Edits to a minibinder against a Bacteroidota PD(D/E)XK endonuclease domain-containing protein

Target sequence: MDALIKAARKSSQESGTGSEFLVLSNLYRLGINAFISFGNTKQIDIIIQARNGMALTVDVKSVRDYSSIPVTNVRAKENHFLVVVVYNRRFADLKSLPDFYIIPSIKIDEIQEIYKAEKRLLKGKLSNFKDQWHFLAC

Starting binder sequence: DLVKELFRLEERINDALDDGEDASELLAEFEKKYKRFKKMAKRERREFKKAMKKAGGKLPVSLKRMKQDLTFLKNYGEEAAQFMEEVAAAQ

In silico complex, binder last:
Amino acid sequence: MDALIKAARKSSQESGTGSEFLVLSNLYRLGINAFISFGNTKQIDIIIQARNGMALTVDVKSVRDYSSIPVTNVRAKENHFLVVVVYNRRFADLKSLPDFYIIPSIKIDEIQEIYKAEKRLLKGKLSNFKDQWHFLAC
Amino acid sequence: DLVKELFRLEERINDALDDGEDASELLAEFEKKYKRFKKMAKRERREFKKAMKKAGGKLPVSLKRMKQDLTFLKNYGEEAAQFMEEVAAAQ
Repeated sequence: MDALIKAARKSSQESGTGSEFLVLSNLYRLGINAFISFGNTKQIDIIIQARNGMALTVDVKSVRDYSSIPVTNVRAKENHFLVVVVYNRRFADLKSLPDFYIIPSIKIDEIQEIYKAEKRLLKGKLSNFKDQWHFLAC
Repeated sequence: DLVKELFRLEERINDALDDGEDASELLAEFEKKYKRFKKMAKRERREFKKAMKKAGGKLPVSLKRMKQDLTFLKNYGEEAAQFMEEVAAAQ
């Protein structure tokens, strides 16, 4: 296999950007008015214009395979959400559907696991947030 | 530390699988470190039980950090075992 092709497949920037557009696509299919944030604001990848005039903000995190998700630097805010995209080893399989978890950032303290200085989300704690797109449909 | 070593090996195994490469040696290394992790987790639980007995069975503030660590070690230990099974099946 060409080493250049393998290097391109490992780009973390490409996988993160792809996941943001995939989430945006799902929001559009659900009739949710949203935009990619191209600014330098950390942890805001998508902005949703809620019908009540409020903005919701989304931080998108993707996991190609099984991996715990670091959340040490996530700030809990009303109307701020974490969307986790899990590809289950099928990242390059365009016929596969990833799993999506919609997590209000104010709920992270309830589901995070703490070990020494690290805060992480373990896969077993995410089930109640799977496909909860209605959290984003105000 | 041993948990961080396991995290690093997870990443390397996932990278190898994503590239269609053989992960057998990495999995063997992960399994070896996982056995050490299980022994460490068991020792930490014993130390916690001893400290709780000295405290009269109530959870004092001084042990809240240790309880959080033990909760993580238990839950991560279960997910790491599942990870090893999934990787072995992918070989």

No binder here was made or tested; all structures and binding effects were computed.

The first variant changed A to L at position 80, and predicted binding held steady versus the running best, the starting design. Neither side chain, in binder helix 3, kept contact with the target, so the added bulk had no evident partner. Binder N14 lost a hydrogen bond to the backbone of target Y66. The edit was not kept.

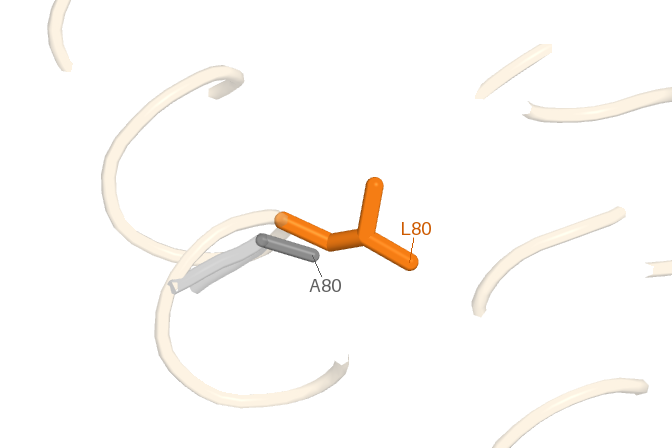
A to L at position 80, with the old side chain gray and the new one orange; target residues, blue in the close-ups, are too distant to appear here. Only one of the repeated predictions is pictured each time, with dashes for its possible hydrogen bonds; the text follows the consensus of the predictions, so the two can differ.

E to A at position 79 rendered the binder more potent in the prediction. In helix 3, E79 had hydrogen-bonded to target Y66 and the backbone of K123 and G124, and lain against L122 and K123. Alanine rested only on target S67, but binder E10 now touched Y66 and hydrogen-bonded to the side chain and backbone of S67. The smaller residue may have let helix 1 settle against this loop, outweighing the lost bonds. This became the running best.

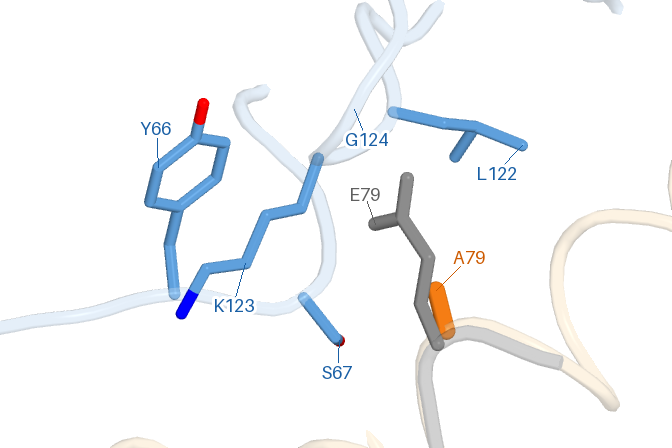
E to A at position 79, with target Y66, S67, L122, K123 and G124.

In terms of predicted binding, F to V at position 72 was a large step backward from the running best. The ring, on helix 3, had lain across target E113, I114, Y115, R120 and L122. With valine, no reliable complex was modelled. A short, branched side chain probably could not cover this broad patch of strand.

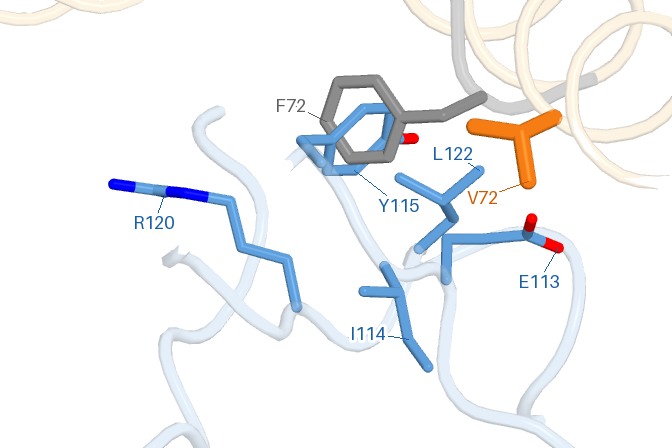
F to V at position 72, with target E113, I114, Y115, R120 and L122.

With F to L at position 72, predicted binding deteriorated. Leucine still touched target E113 and Y115, and its backbone hydrogen-bonded to Y115, but it missed I114, R120 and L122. The binder shifted, and its E10 lost contacts with target Y66 and S67. Hydrophobicity alone seemed a poor substitute for the flat ring.

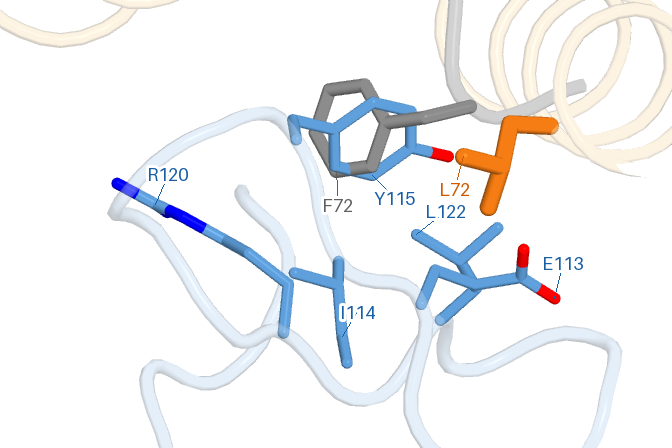
F to L at position 72, with target E113, I114, Y115, R120 and L122.

Four edits together, D to W at position 19, Q to F at position 68, N to R at position 75 and A to L at position 80, rendered the modelled binder far less potent. Binder D19, in helix 1, had had no stable partner. In helix 3, Q68 had touched target I114, N75 had hydrogen-bonded to E113, and A80 had grazed S67. The variant gave no dependable binding arrangement. Every replacement was larger, so crowding was plausible, but no single edit could be blamed.

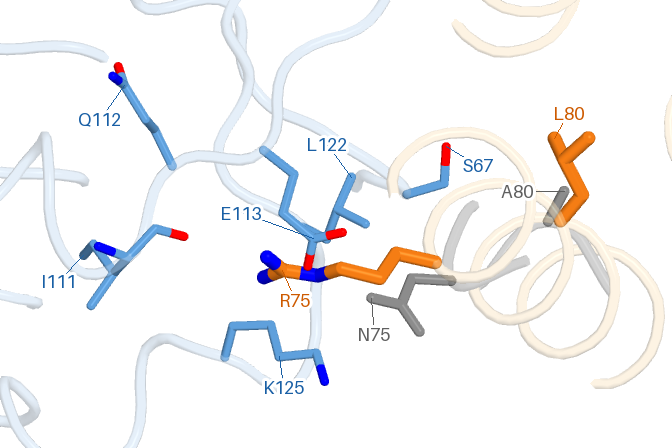
N to R at position 75 and A to L at position 80, laid onto the earlier design's pose, with target S67, I111, Q112, E113, L122 and K125.

For predicted binding, N to Q at position 75 was neither a gain nor a loss. The longer amide preserved the hydrogen bond to target E113 and also reached L122 and K125. Either amide apparently served the glutamate equally well, and N75 stayed.

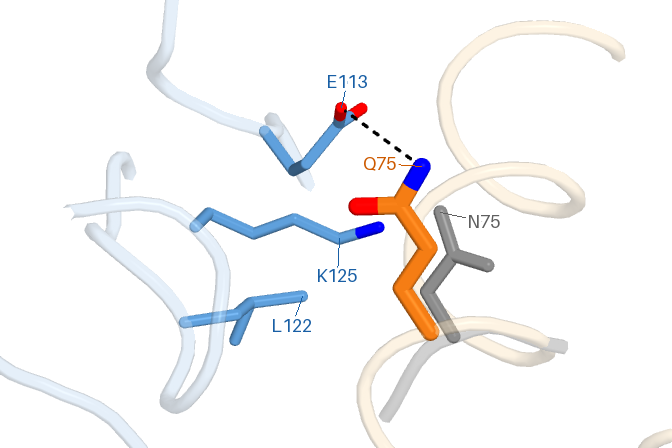
N to Q at position 75, with target E113, L122 and K125.

After F to H at position 83, computed binding deteriorated versus the running best. Phenylalanine, late in helix 3, had rested against target Y66. Histidine touched D65 and S67 as well, but binder E10 lost contacts with Y66 and S67. The more polar ring may have suited the tyrosine less well and disturbed the neighboring bonds.

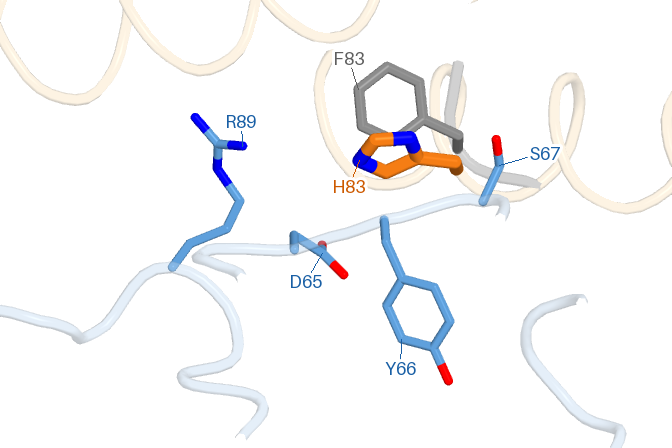
F to H at position 83, with target D65, Y66, S67 and R89.

D to Y at position 15 left the binder neither more nor less potent in the prediction. The aspartate in helix 1 had had no lasting contact, whereas tyrosine leaned on target R64. Binder K4 gained a salt bridge with target E118, while binder E86 lost one with K123. The changes may have offset each other, and the edit was dropped.

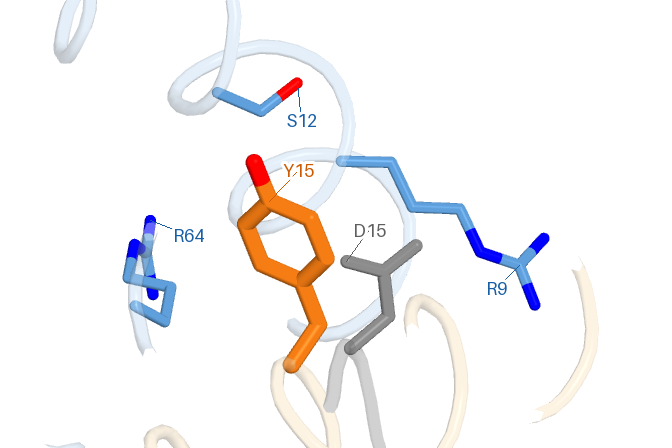
D to Y at position 15, with target R9, S12 and R64.

In terms of modelled binding, D to L at position 18 was no real change from the running best. On helix 1, it exchanged a salt bridge with target R64 for nonpolar contact with R64 and F91. Arginine offers both a charged tip and a hydrocarbon stem, which may explain why either residue served. D18 stayed.

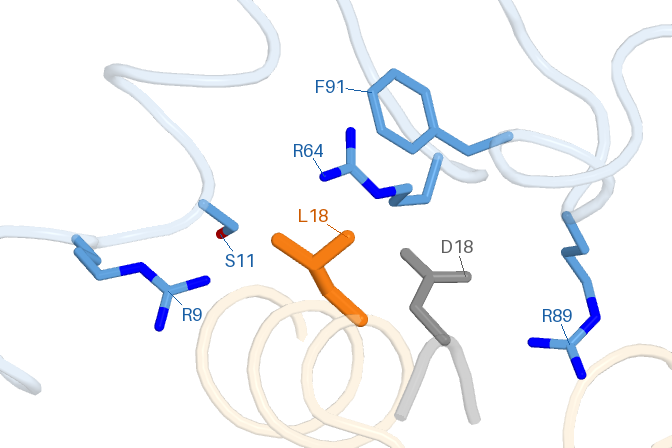
D to L at position 18, with target R9, S11, R64, R89 and F91.

With F to R at position 7, E to K at position 10, D to M at position 19 and A to E at position 79, predicted binding deteriorated sharply. Binder F7 had lain against target R120; arginine formed a salt bridge with E118 but put a positive charge beside R120. K10 bonded to the target Y66 backbone in place of E10's bonds to S67. The previously unengaged position 19 now touched target R9, and E79 returned to L122, K123 and G124. Charge repulsion, the lost S67 bonds and reversal of the earlier gain could all have contributed.

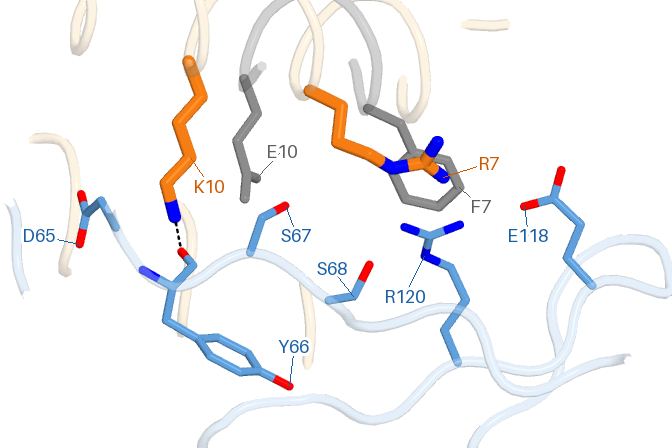
E to K at position 10 and F to R at position 7, with target D65, Y66, S67, S68, E118 and R120.

L to W at position 73 rendered the binder far less potent, as computed. Leucine had sat against target Y115 from helix 3, and with tryptophan no credible complex emerged. The double ring was probably too bulky for that space.

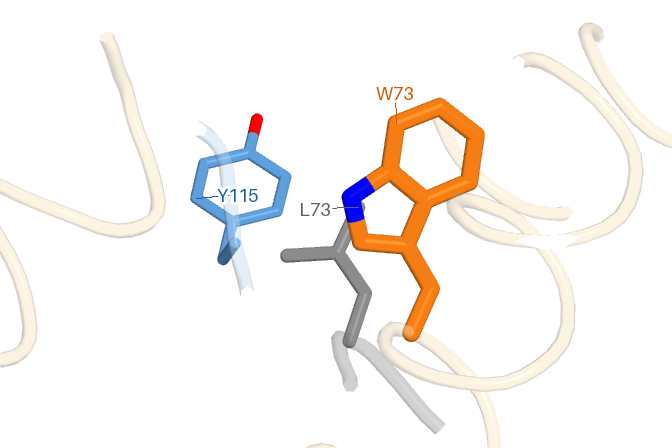
L to W at position 73, with target Y115.

For expected binding, E to Q at position 86 was a large step backward. This glutamate near the end of helix 3 had formed a salt bridge with target K123 while lying close to the like-charged D65. Removing its charge left the binder's placement uncertain. The lost bridge may have mattered, but the tyrosine variant at position 15 had shed it without net cost, so the contacts did not fully explain the drop.

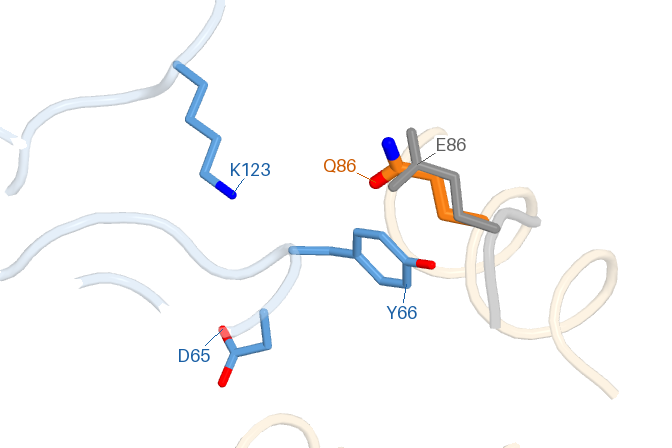
E to Q at position 86, with target D65, Y66 and K123.

When A to L at position 80 was tried again, now alongside A79, predicted binding improved over the running best. Both alanine and leucine only brushed target S67, so the contacts did not explain the gain. The edit had been neutral alongside E79, which suggested that its value depended on its neighbor. It was carried forward.

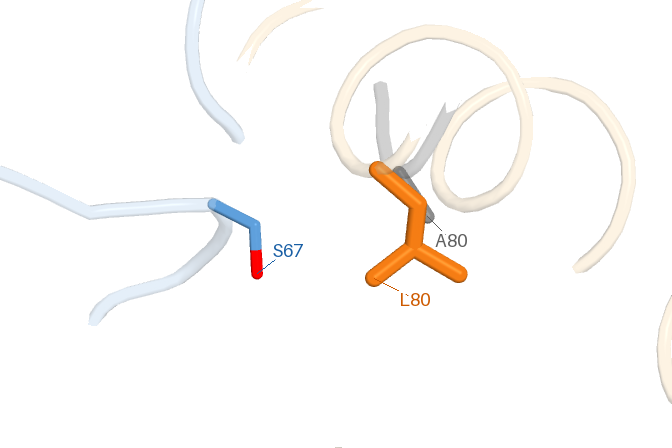
A to L at position 80, with target S67.

L to F at position 73 made the binder less potent in the model. The ring still met target Y115, but binder D69 lost its hydrogen bond to the K116 backbone, and binder Q68 and F72 left I114. New contacts elsewhere did not compensate. As with tryptophan, extra bulk seemed to interfere with the fit of helix 3.

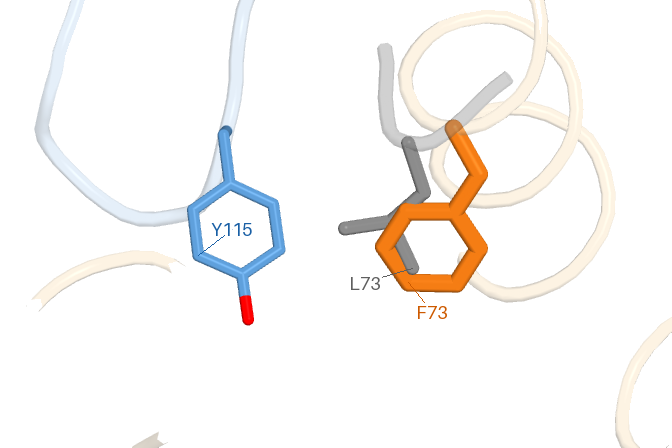
L to F at position 73, with target Y115.

In terms of predicted binding, F to Q at position 72 was a major step backward. Glutamine touched target I114 and hydrogen-bonded to its backbone, but gave up the ring's contacts with E113, Y115, R120 and L122. The binder moved, and its E10 again lost contacts with Y66 and S67. A polar bond apparently could not replace broad aromatic coverage.

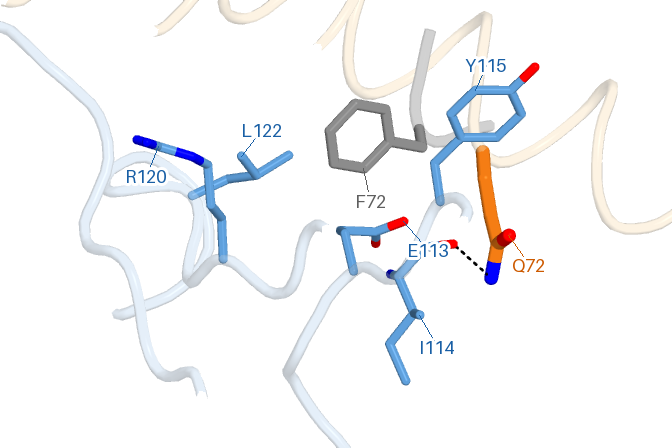
F to Q at position 72, with target E113, I114, Y115, R120 and L122.

With Y to F at position 76, computed binding held steady. This helix 3 ring kept its contact with target L122 and added S68, suggesting that the hydroxyl contributed little. Y76 was retained.

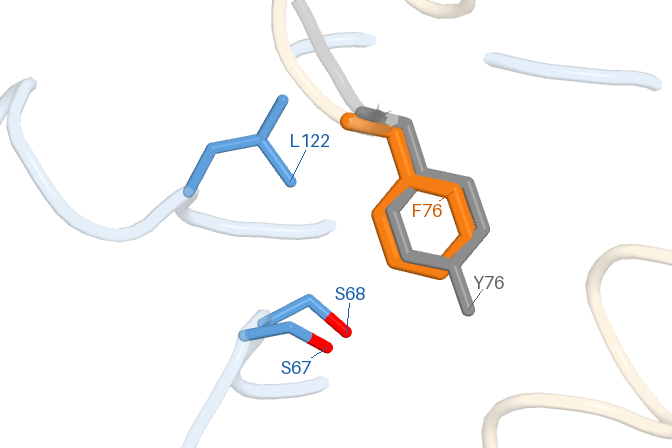
Y to F at position 76, with target S67, S68 and L122.

E to S at position 31, M to E at position 52, L to K at position 59 and L to V at position 70 together rendered the binder more potent in the prediction. Positions 31 and 52 lay in helix 2, 59 in a loop and 70 in helix 3, and none had a stable target contact before or after. Binder K4 gained a salt bridge with target E118 and F7 reached P70, while F72 lost E113 and I114. The effect was presumably indirect and could not be assigned to one edit. All four entered the running best.

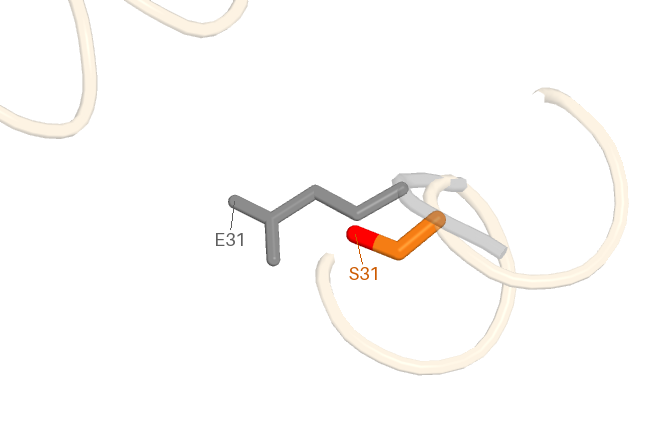
E to S at position 31, with no target residue near enough to draw.

For modelled binding, E to A at position 44 was a step backward from the running best. The glutamate had reached from helix 2 to hydrogen-bond with target Y115. Alanine could not do so, and binder N14 also lost contacts with target D65 and R89. The bond probably helped hold the binder in position.

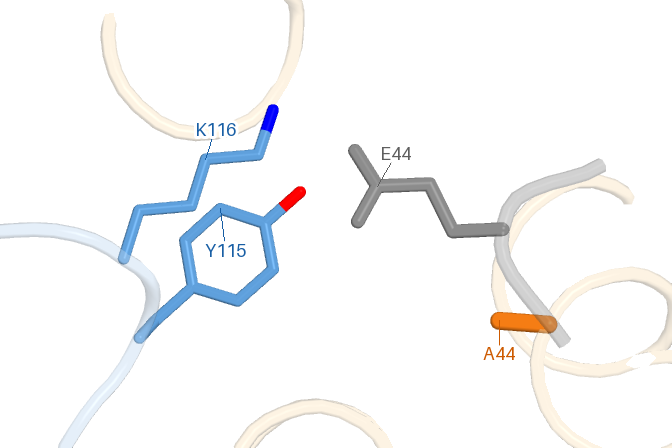
E to A at position 44, with target Y115 and K116.

After F to Y at position 72, predicted binding deteriorated greatly. Phenylalanine had been lying against target Y115 and R120. Tyrosine kept Y115 and touched E113 and I114 but lost R120, and binder N75 no longer rested against E113. The hydroxyl may have displaced the ring, though the contacts only partly accounted for so large a loss.

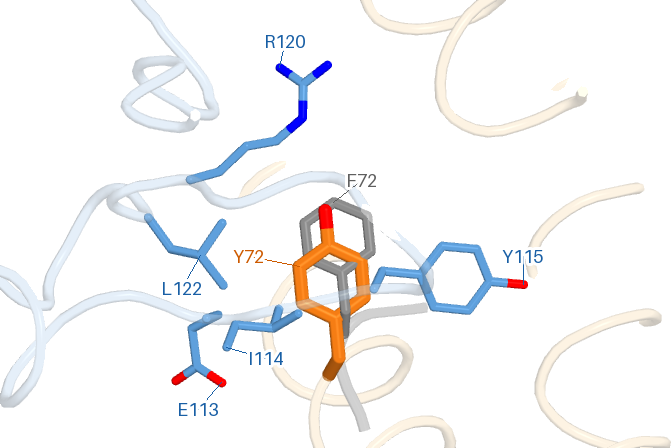
F to Y at position 72, with target E113, I114, Y115, R120 and L122.

The best design overall carried E to A at position 79, A to L at position 80, and the joint edits at positions 31, 52, 59 and 70. It was predicted to bind far better than the start, with a confidently modelled interface.

Final binder sequence: DLVKELFRLEERINDALDDGEDASELLAEFSKKYKRFKKMAKRERREFKKAEKKAGGKKPVSLKRMKQDVTFLKNYGEALAQFMEEVAAAQ

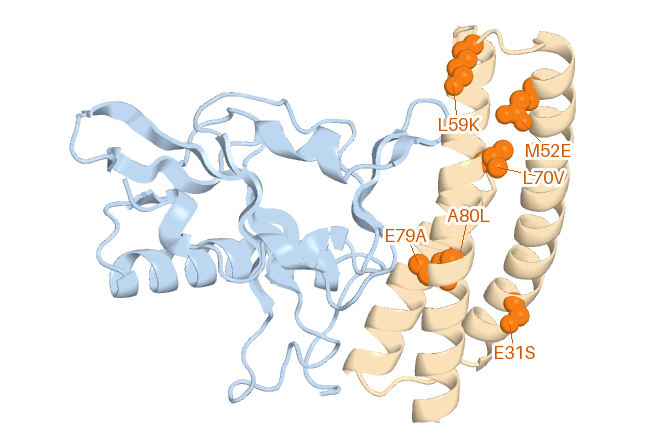
The final complex, with the target pale blue, the binder pale orange and side chains that differ from the start as orange spheres.

On the target's strands, the predictions favored phenylalanine at binder position 72, against target Y115 and R120; smaller, polar and hydroxyl-bearing replacements all fared worse. Target Y115 was also best served by leucine rather than an aromatic at binder position 73, and by a hydrogen bond from binder E44. Either amide suited position 75, facing target E113, and either tyrosine or phenylalanine suited position 76. Binder K4 and F7 met target E118 and R120, although neither was edited alone.

Along the target loop from R64 to S67, the predictions favored a small residue at binder position 79 with leucine at 80, phenylalanine over histidine at 83, and glutamate over glutamine at 86. Positions 15 and 18, near target R64, tolerated both acidic and bulkier uncharged residues. They argued against edits that loosened binder E10 from target S67, and against adding contacts for their own sake, since extra contacts often brought no predicted gain.